The target is a Gnk2-homologous domain-containing protein.

Target sequence: MGKTIHQLQIFLQTNVTNMPYSNYLAISSVFFFLFSSSFFFSTKATPIYTSHVCTDSTKNQPNTTFQTNLNLLLSSLSSLSSNATEPTQFYKTTIATETPNPVKGLFLCRGDTLASACYDCVTTAATDLKRWCPVQKEAIIWYDVCMVRYSNHYLNNIVPKLRM

Starting minibinder sequence: MEAKEILERGIELYEEIVELGEDDVEELDELIEKITEALDELREILEENSSDEAKTGEIKYYKKVLFQRFNAGLRKAFQKREQQ

Predicted complex (target, then binder):
């Protein structure tokens, strides 16, 4: 693979000096198109990971029902972060209330973020939580523009105790 | 309730998180819920005053301050507990 790239560079250098003008324009157009495509993709801001905690990891075992409910929760958080007309800076939800495998979660986006940046961050967080906390029933992750938390513990206290 | 008063309450909750020492995950989750309620109140005031640029700007600034303080405090609290 690296030798092929080097041979292509030599070929282009030699043939550019002998090419008709129309071939030079075609090569330039292809390079411009590839560069433009990369530029568009690289201008989209990506969330910058800060830290995470996988809580209670030593006592957890794989649980298919809990993982299904967690996947639904994380998908719901991602969908809610993309609300088009009123970008939500904070949202919480609960999956499987009143069952043996409930899960509650929330996201918080920085107040100066666009809805698309919030969505990208929460979606990235959902993916990273599944990778980095694969068996934990509680976890939290922070990025520069968002935070995502899930737990099965505070579902026992989901009623607000005091409004501020 | 005025937006400034909500910010001041949120800062007091941040100070509680820093001082708590992370004795119990449920206490941290209760503080998280209280701070998120304060942020939601600021969102409601923002929506009610969306035509007032000065008030909207003030409220957005308060939400940003709470986000930054809240996440910094929580990160320290959870990381201390993990290390113990």
């Amino acid at each position: 693979m690296g030798k092929t790239i080097h041979q292509l560079q030599i070929f282009l250098q030699t043939n550019v000096t002998n090419m008709p003008y129309s071939n030079y324009l075609a090569i330039s157009s292809v390079f411009f198109f590839l560069f433009s495509s990369s530029f568009f993709f690289s201008t989209k801001a990506t969330p910058i990971y800060t830290s995470h905690v996988c809580t209670d990891s030593t006592k957890n075992q794989p649980n298919t029902t809990f993982q299904t409910n967690l996947n639904l929760l994380l998908s719901s958080l991602s969908s809610l972060s993309s609300n088009a007309t009123e970008p939500t800076q904070f949202y919480k939800t609960t999956i499987a209330t009143e069952t043996p495998n409930p899960v509650k979660g929330l996201f918080l986006c920085r107040g100066d973020t666009l809805a698309s940046a919030c969505y990208d961050c929460v979606t990235t967080a959902a993916t990273d939580l599944k990778r980095w906390c694969p068996v934990q029933k509680e976890a939290i992750i922070w990025y520069d523009v968002c935070m995502v938390r899930y737990s099965n513990h505070y579902l026992n206290n989901i009623v607000p105790k005091l409004r501020m | 309730m005025e937006a400034k008063e909500i910010l001041e309450r949120g800062i007091e909750l941040y100070e509680e998180i820093v001082e708590l020492g992370e004795d119990d995950v449920e206490e941290l989750d209760e503080l998280i819920e209280k701070i998120t309620e304060a942020l939601d109140e600021l969102r409601e005031i923002l929506e009610e005053n969306s035509s007032d640029e000065a008030k909207t700007g003030e409220i957005k600034y308060y939400k940003k301050v709470l986000f930054q303080r809240f996440n910094a405090g929580l990160r320290k609290a959870f990381q201390k507990r993990e290390q113990q």

Every structure and outcome here is a computer prediction, with nothing measured in a lab.

## Round 1: Val25 and Phe78

Problem: What does V25L+F78M do to the starting binder?

Solution: V25L+F78M reduces predicted binding. On binder helix 2, Val25 grazes target Glu138 and Arg149, while on helix 3, Phe78 rests against target Val53, Ile140 and Trp142. The variant cannot be placed reliably, and either mutation could be responsible.

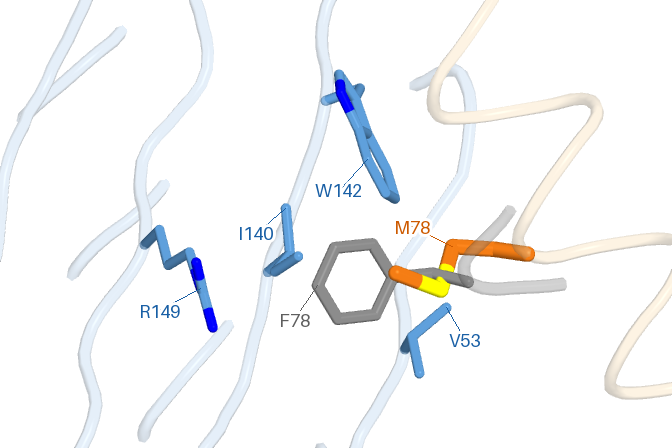
F78M beside target Val53, Ile140, Trp142 and Arg149, with the old side chain gray, the new one orange and target residues blue. Dashes in these pictures mark polar contacts in a single prediction; some don't hold up in repeat predictions, and the text doesn't count them.

## Round 2: Asn71

Problem: How does N71L, on helix 3, fare?

Solution: Predicted binding is reduced with N71L. Binder Asn71 lies against target Trp142, and the variant has no dependable pose. Leucine is similar in size, so the polar amide may be what matters.

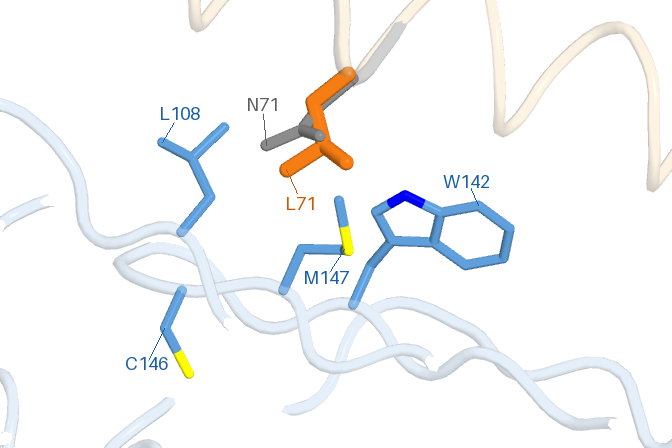
N71L overlaid on the earlier pose, near target Leu108, Trp142 and Met147.

## Round 3: Phe78

Problem: What does F78M do alone?

Solution: F78M reduces predicted binding and leaves the binder's placement uncertain. In this design, a rigid aromatic ring may fit target Val53, Ile140 and Trp142 better than flexible methionine does.

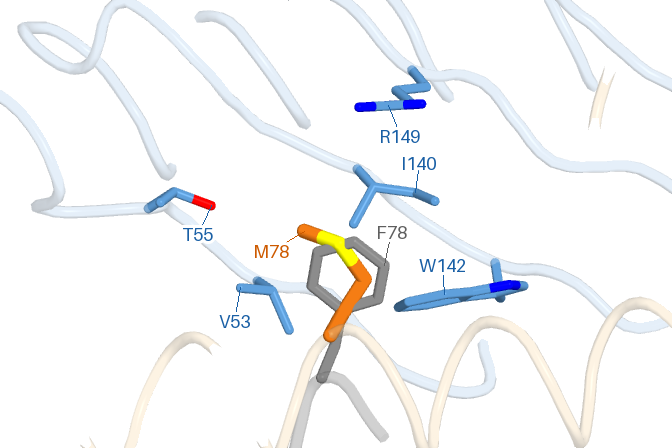
F78M among target Val53, Thr55, Ile140 and Trp142.

## Round 4: Arg9

Problem: Does R9N, on helix 1, make a difference?

Solution: R9N reduces predicted binding, so the starting design remains the running best. Binder Arg9 has no consistent target contact, and the variant has no clear pose. The contacts do not explain this result.

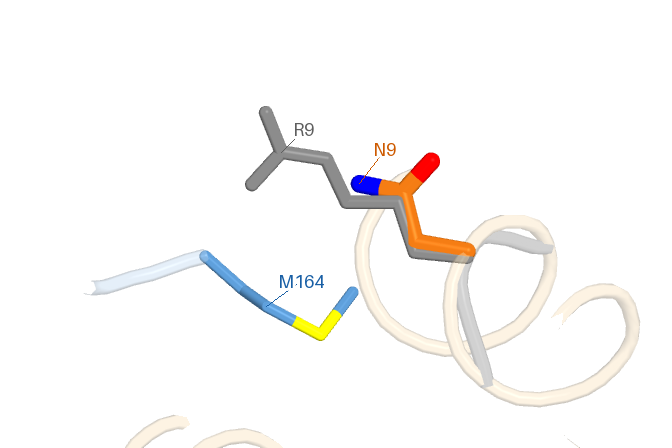
R9N overlaid on the earlier pose, with target Met164.

## Round 5: Leu39 and Phe78

Problem: What happens with L39Q+F78M?

Solution: L39Q+F78M improves predicted binding and becomes the running best. On helix 2, binder Leu39 sits against target Leu108, whereas Gln39 just brushes target Gly111. Binder Met78 keeps target Ile140 and Trp142 but loses Val53.

As the binder shifts, its Asp29 leaves the like-charged target Glu138 and forms a salt bridge with target Lys104, while binder Lys64 loses its bridge to target Asp112. Since F78M alone is unfavorable, L39Q appears to drive the gain, perhaps through this repositioning.

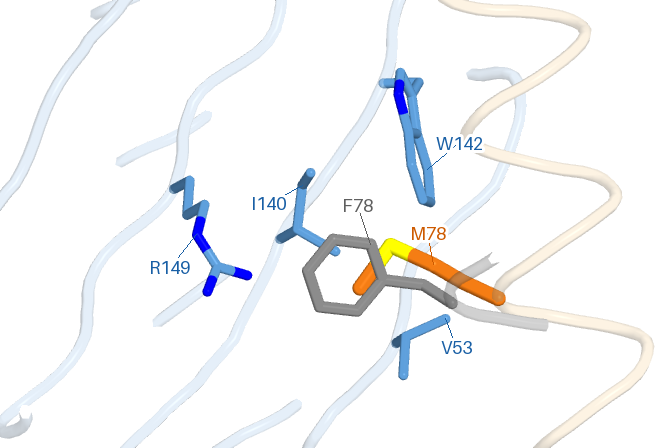
F78M with target Val53, Ile140, Trp142 and Arg149.

## Round 6: Val25 and Arg75

Problem: How does the conservative pair V25I+R75K compare?

Solution: With V25I+R75K, predicted binding is sharply reduced. Binder Val25 skims target Arg149 and His153, while Ile25 settles against His153. Binder Lys75 retains arginine's contacts with target Ser51 and Trp142 but misses Thr50. The binder also moves, and its Gln79 loses a hydrogen bond to target Ser51. Neither mutation can be singled out.

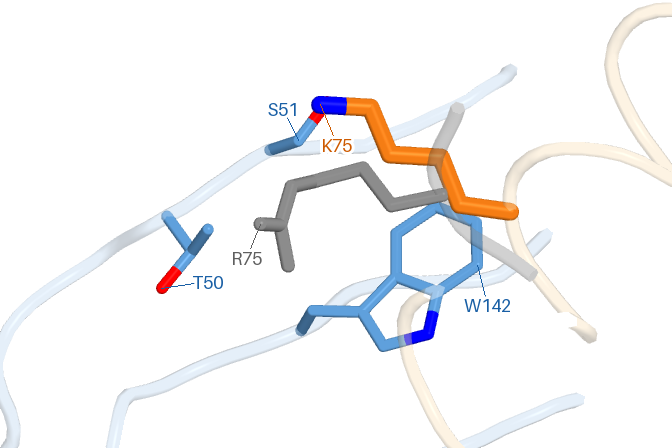
R75K next to target Thr50, Ser51 and Trp142.

## Round 7: Asp40

Problem: What comes of adding a ring to helix 2 with D40Y?

Solution: D40Y leaves predicted binding essentially unchanged and is not kept. Binder Asp40 has no regular target partner, and in a shifted pose Tyr40 only grazes target Phe90, probably too lightly to matter.

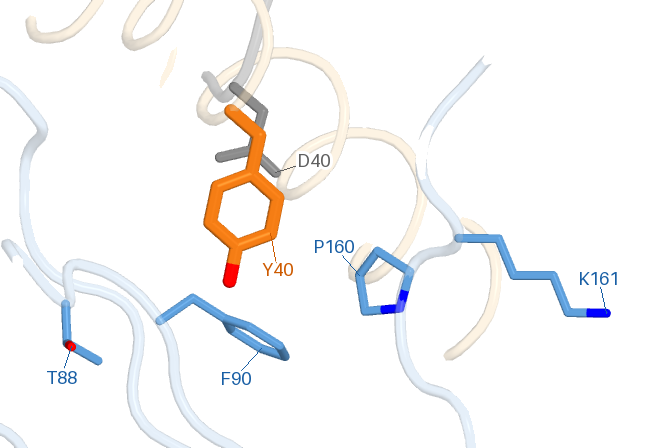
D40Y near target Thr88, Phe90, Pro160 and Lys161.

## Round 8: Glu22 and Gln39

Problem: What is the effect of adding positive charge through E22R+Q39K?

Solution: E22R+Q39K greatly reduces predicted binding, and no reliable pose emerges. Binder Glu22, in a loop, has no lasting target contact, while Gln39 brushes target Gly111. Lysine there might be repelled by target Arg110, but the two mutations' effects cannot be separated.

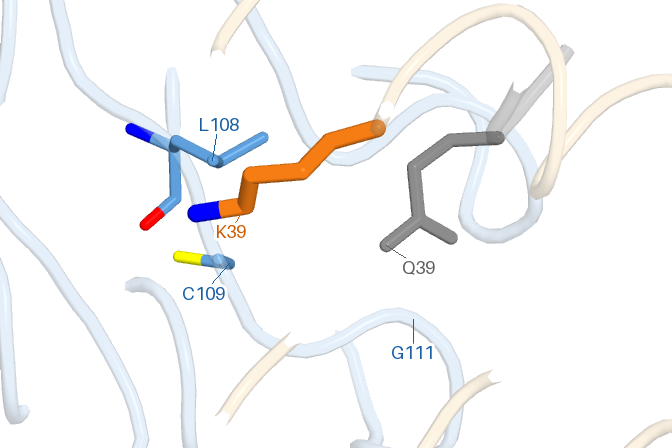
Q39K overlaid on the earlier pose, beside target Leu108, Cys109 and Gly111.

## Round 9: Asn71

Problem: How does the running best respond to N71I?

Solution: Predicted binding is strongly reduced by N71I, with no settled pose. Binder Asn71 now both touches and hydrogen-bonds to target Trp142. Isoleucine, like leucine, cannot make that bond, again suggesting a preference for a polar side chain.

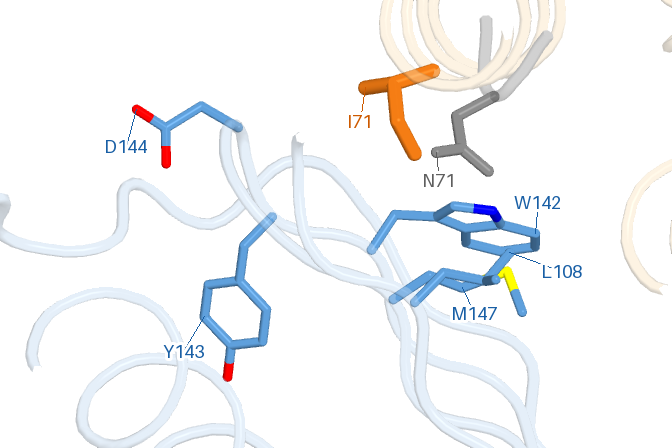
N71I near target Trp142, Tyr143, Asp144 and Met147.

## Round 10: Lys64

Problem: What does K64Y, on helix 3, bring?

Solution: K64Y sharply reduces predicted binding and leaves the pose unresolved. Binder Lys64 lies against Arg110 and Asp112 in a target loop. Tyrosine removes a like charge beside the arginine, but its bulk, or lost attraction to the aspartate, may cost more.

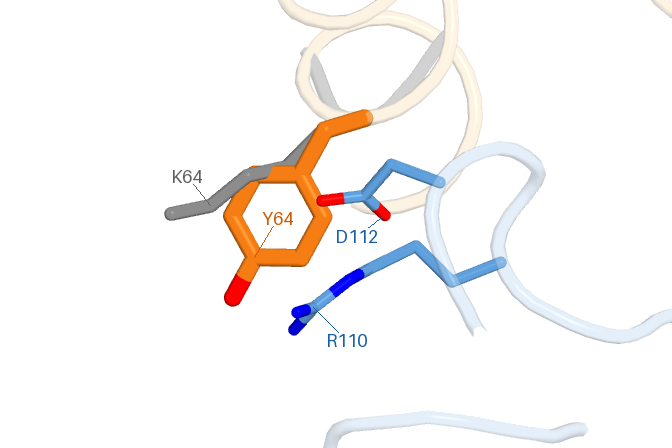
K64Y overlaid on the earlier pose, with target Arg110 and Asp112.

## Round 11: Leu28 and Phe67

Problem: How do the hydrophobic swaps L28M+F67L fare?

Solution: For L28M+F67L, predicted binding is greatly reduced and placement is uncertain. Binder Leu28 has no stable target contact, whereas Phe67, on helix 3, nestles among target Leu108, Cys109, Arg110, Val145 and Cys146. That makes F67L the suspect, though this pair cannot prove it.

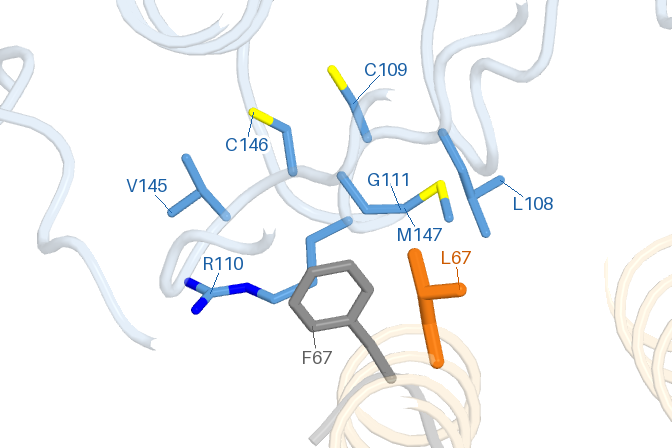
F67L among target Leu108, Cys109, Arg110, Val145 and Cys146.

## Round 12: Phe67

Problem: And F67L by itself?

Solution: F67L alone sharply reduces predicted binding, again without a trustworthy pose. It is enough to account for the previous round. Leucine is hydrophobic too, but probably cannot fill the space the ring occupies.

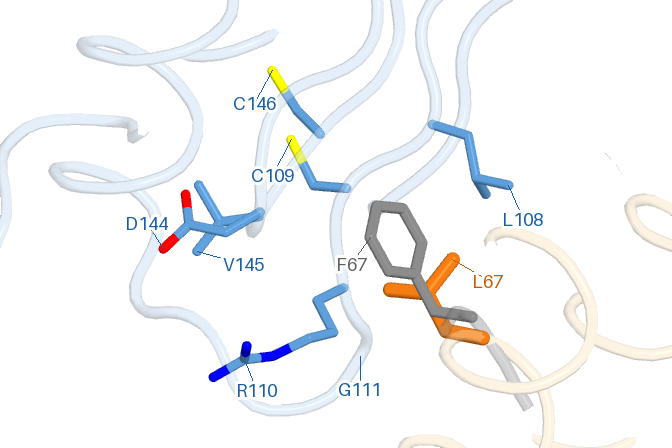
F67L beside target Leu108, Arg110, Asp144 and Val145.

## Round 13: Glu47

Problem: Does removing a charge from helix 2 with E47T matter?

Solution: Predicted binding is about unchanged, and E47T is set aside. Neither side chain consistently reaches the target. The pose moves and binder Asp29 loses its salt bridge to target Lys104, apparently at little cost.

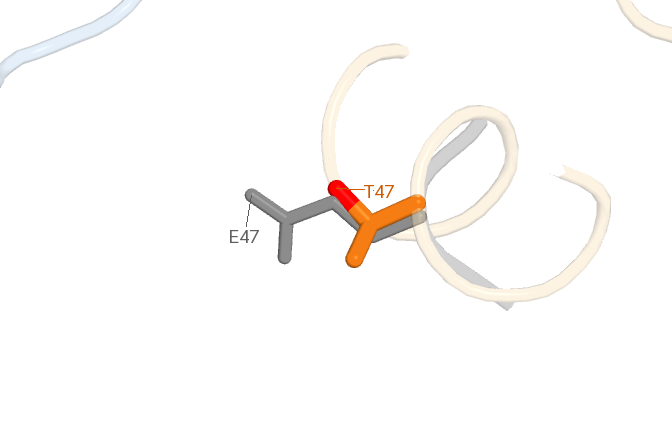
E47T with the old binder overlaid on the new pose and no target residue close enough to draw.

## Round 14: Lys63

Problem: What does K63F, on helix 3, bring?

Solution: K63F greatly improves predicted binding and joins the running best. Binder Lys63 touches only target Gly111, while Phe63 spans target Arg110, Gly111 and Asp112. Glycine leaves the loop's backbone exposed, which plausibly suits a flat ring.

In the adjusted pose, binder Ile35 meets target Leu108, and binder Gln39 presses against target Arg110 and Gly111. These gains seem to outweigh losses elsewhere, including the hydrogen bond from binder Gln79 to target Ser51.

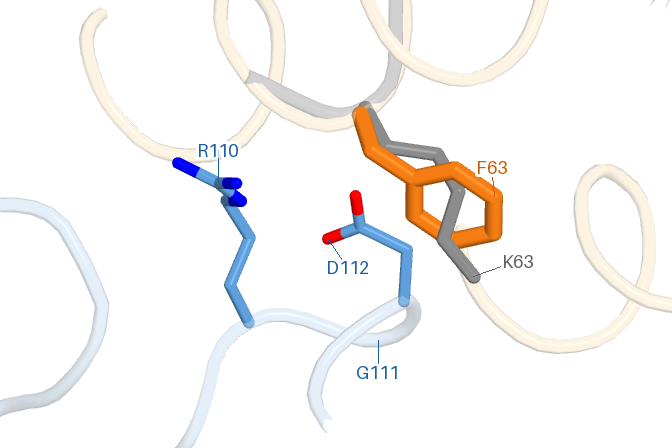
K63F beside target Arg110, Gly111 and Asp112, with the old binder overlaid on the new pose.

## Round 15: Leu28

Problem: What does L28M, on helix 2, do alone?

Solution: L28M leaves predicted binding roughly unchanged and is dropped. Binder Leu28 now rests on target Asn156 and Ile158, while Met28 only skims target Arg149. New contacts in the shifted pose, such as binder Ile32 against target Leu108, may compensate.

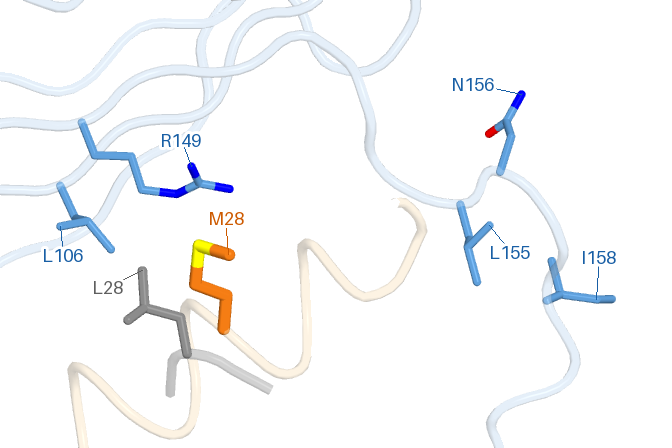
L28M near target Arg149, Asn156 and Ile158.

## Round 16: Leu74

Problem: What happens when L74D puts a charge on helix 3?

Solution: Predicted binding is improved, and L74D enters the running best. Binder Leu74 simply leans on target Trp142. Asp74 keeps that contact, hydrogen-bonds to the tryptophan and forms a salt bridge with target Arg149, which likely repays the cost of bringing a charge into the interface. As the pose shifts, binder Arg43 gains a hydrogen bond to target Gln89, while binder Phe70 leaves target Leu108.

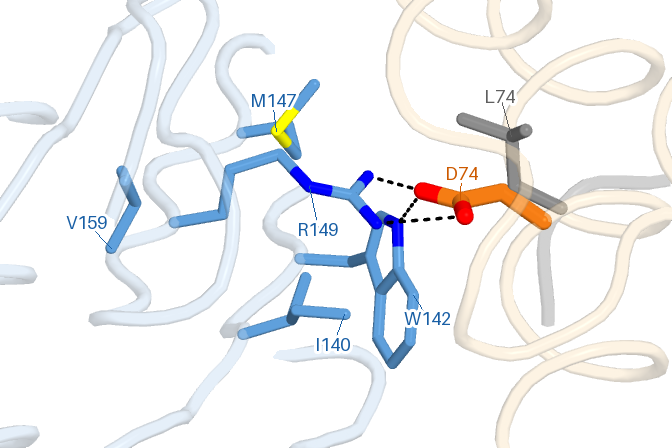
L74D among target Ile140, Trp142, Met147 and Arg149.

## Round 17: Gln39 and Asp74

Problem: How does Q39G+D74N compare?

Solution: Q39G+D74N strongly reduces predicted binding, leaving no credible pose. Binder Gln39 now hydrogen-bonds to the backbone of target Cys109 and Gly111. Glycine removes that side chain and can loosen a helix, while binder Asn74 lacks the charge to pair with target Arg149. Either loss, or both, could explain the result.

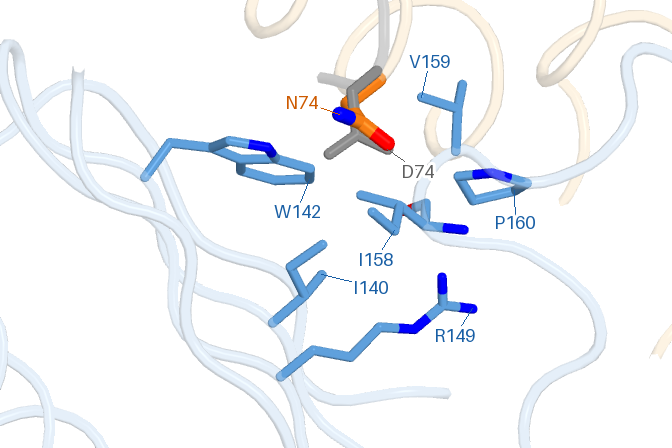
D74N near target Ile140, Trp142 and Arg149.

## Round 18: Ile32 and Asn71

Problem: What is the effect of I32M+N71E?

Solution: Predicted binding is essentially unchanged, so I32M+N71E is not carried forward. Binder Met32 keeps isoleucine's contact with target Phe90 but loses Leu106. Binder Glu71 stays on target Trp142, reaches Thr50 and hydrogen-bonds to Ser51, while a shift in pose trades other contacts. This fits a polar preference at binder position 71, although the mutations may offset each other.

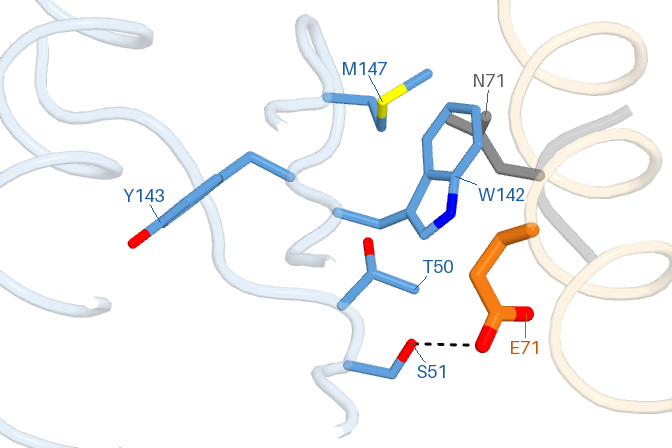
N71E beside target Thr50, Ser51 and Trp142.

## What this target wants

The overall best design carries L39Q+K63F+L74D+F78M. Its predicted binding is greatly improved over the start, and its interface is modelled with confidence.

Final sequence: MEAKEILERGIELYEEIVELGEDDVEELDELIEKITEAQDELREILEENSSDEAKTGEIKYYFKVLFQRFNAGDRKAMQKREQQ

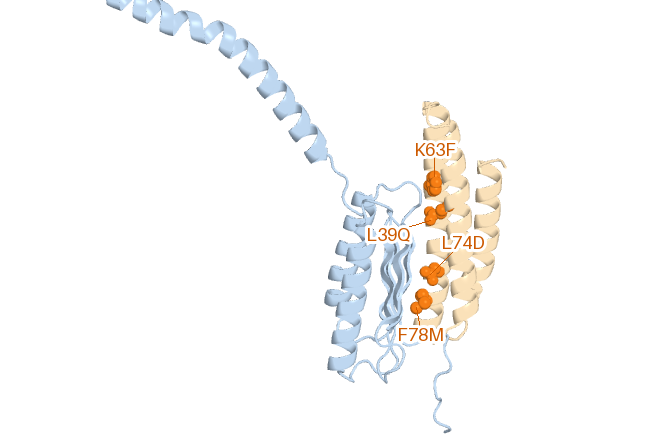
The final complex, with the target pale blue, the binder pale orange and side chains that differ from the start as orange spheres.

The predictions favor a binder that engages through helices 2 and 3. Around the target's Arg110 to Asp112 loop, they favor phenylalanine at binder positions 63 and 67, with glutamine at 39 to bond to the backbone. Around target Trp142, they favor a polar residue at binder position 71 and an aspartate at 74 that can reach target Arg149. Binder Ile32, Ile35 and Met78 supply hydrophobic contact with the target's strands, though methionine shows no advantage of its own over phenylalanine at 78.

On the binder, the predictions argue against shrinking Phe67 to leucine, making position 71 hydrophobic, or introducing K64Y or R9N. More tentatively, since the evidence comes from paired mutations, they favor keeping Arg75 and avoiding lysine or glycine at 39 and asparagine at 74.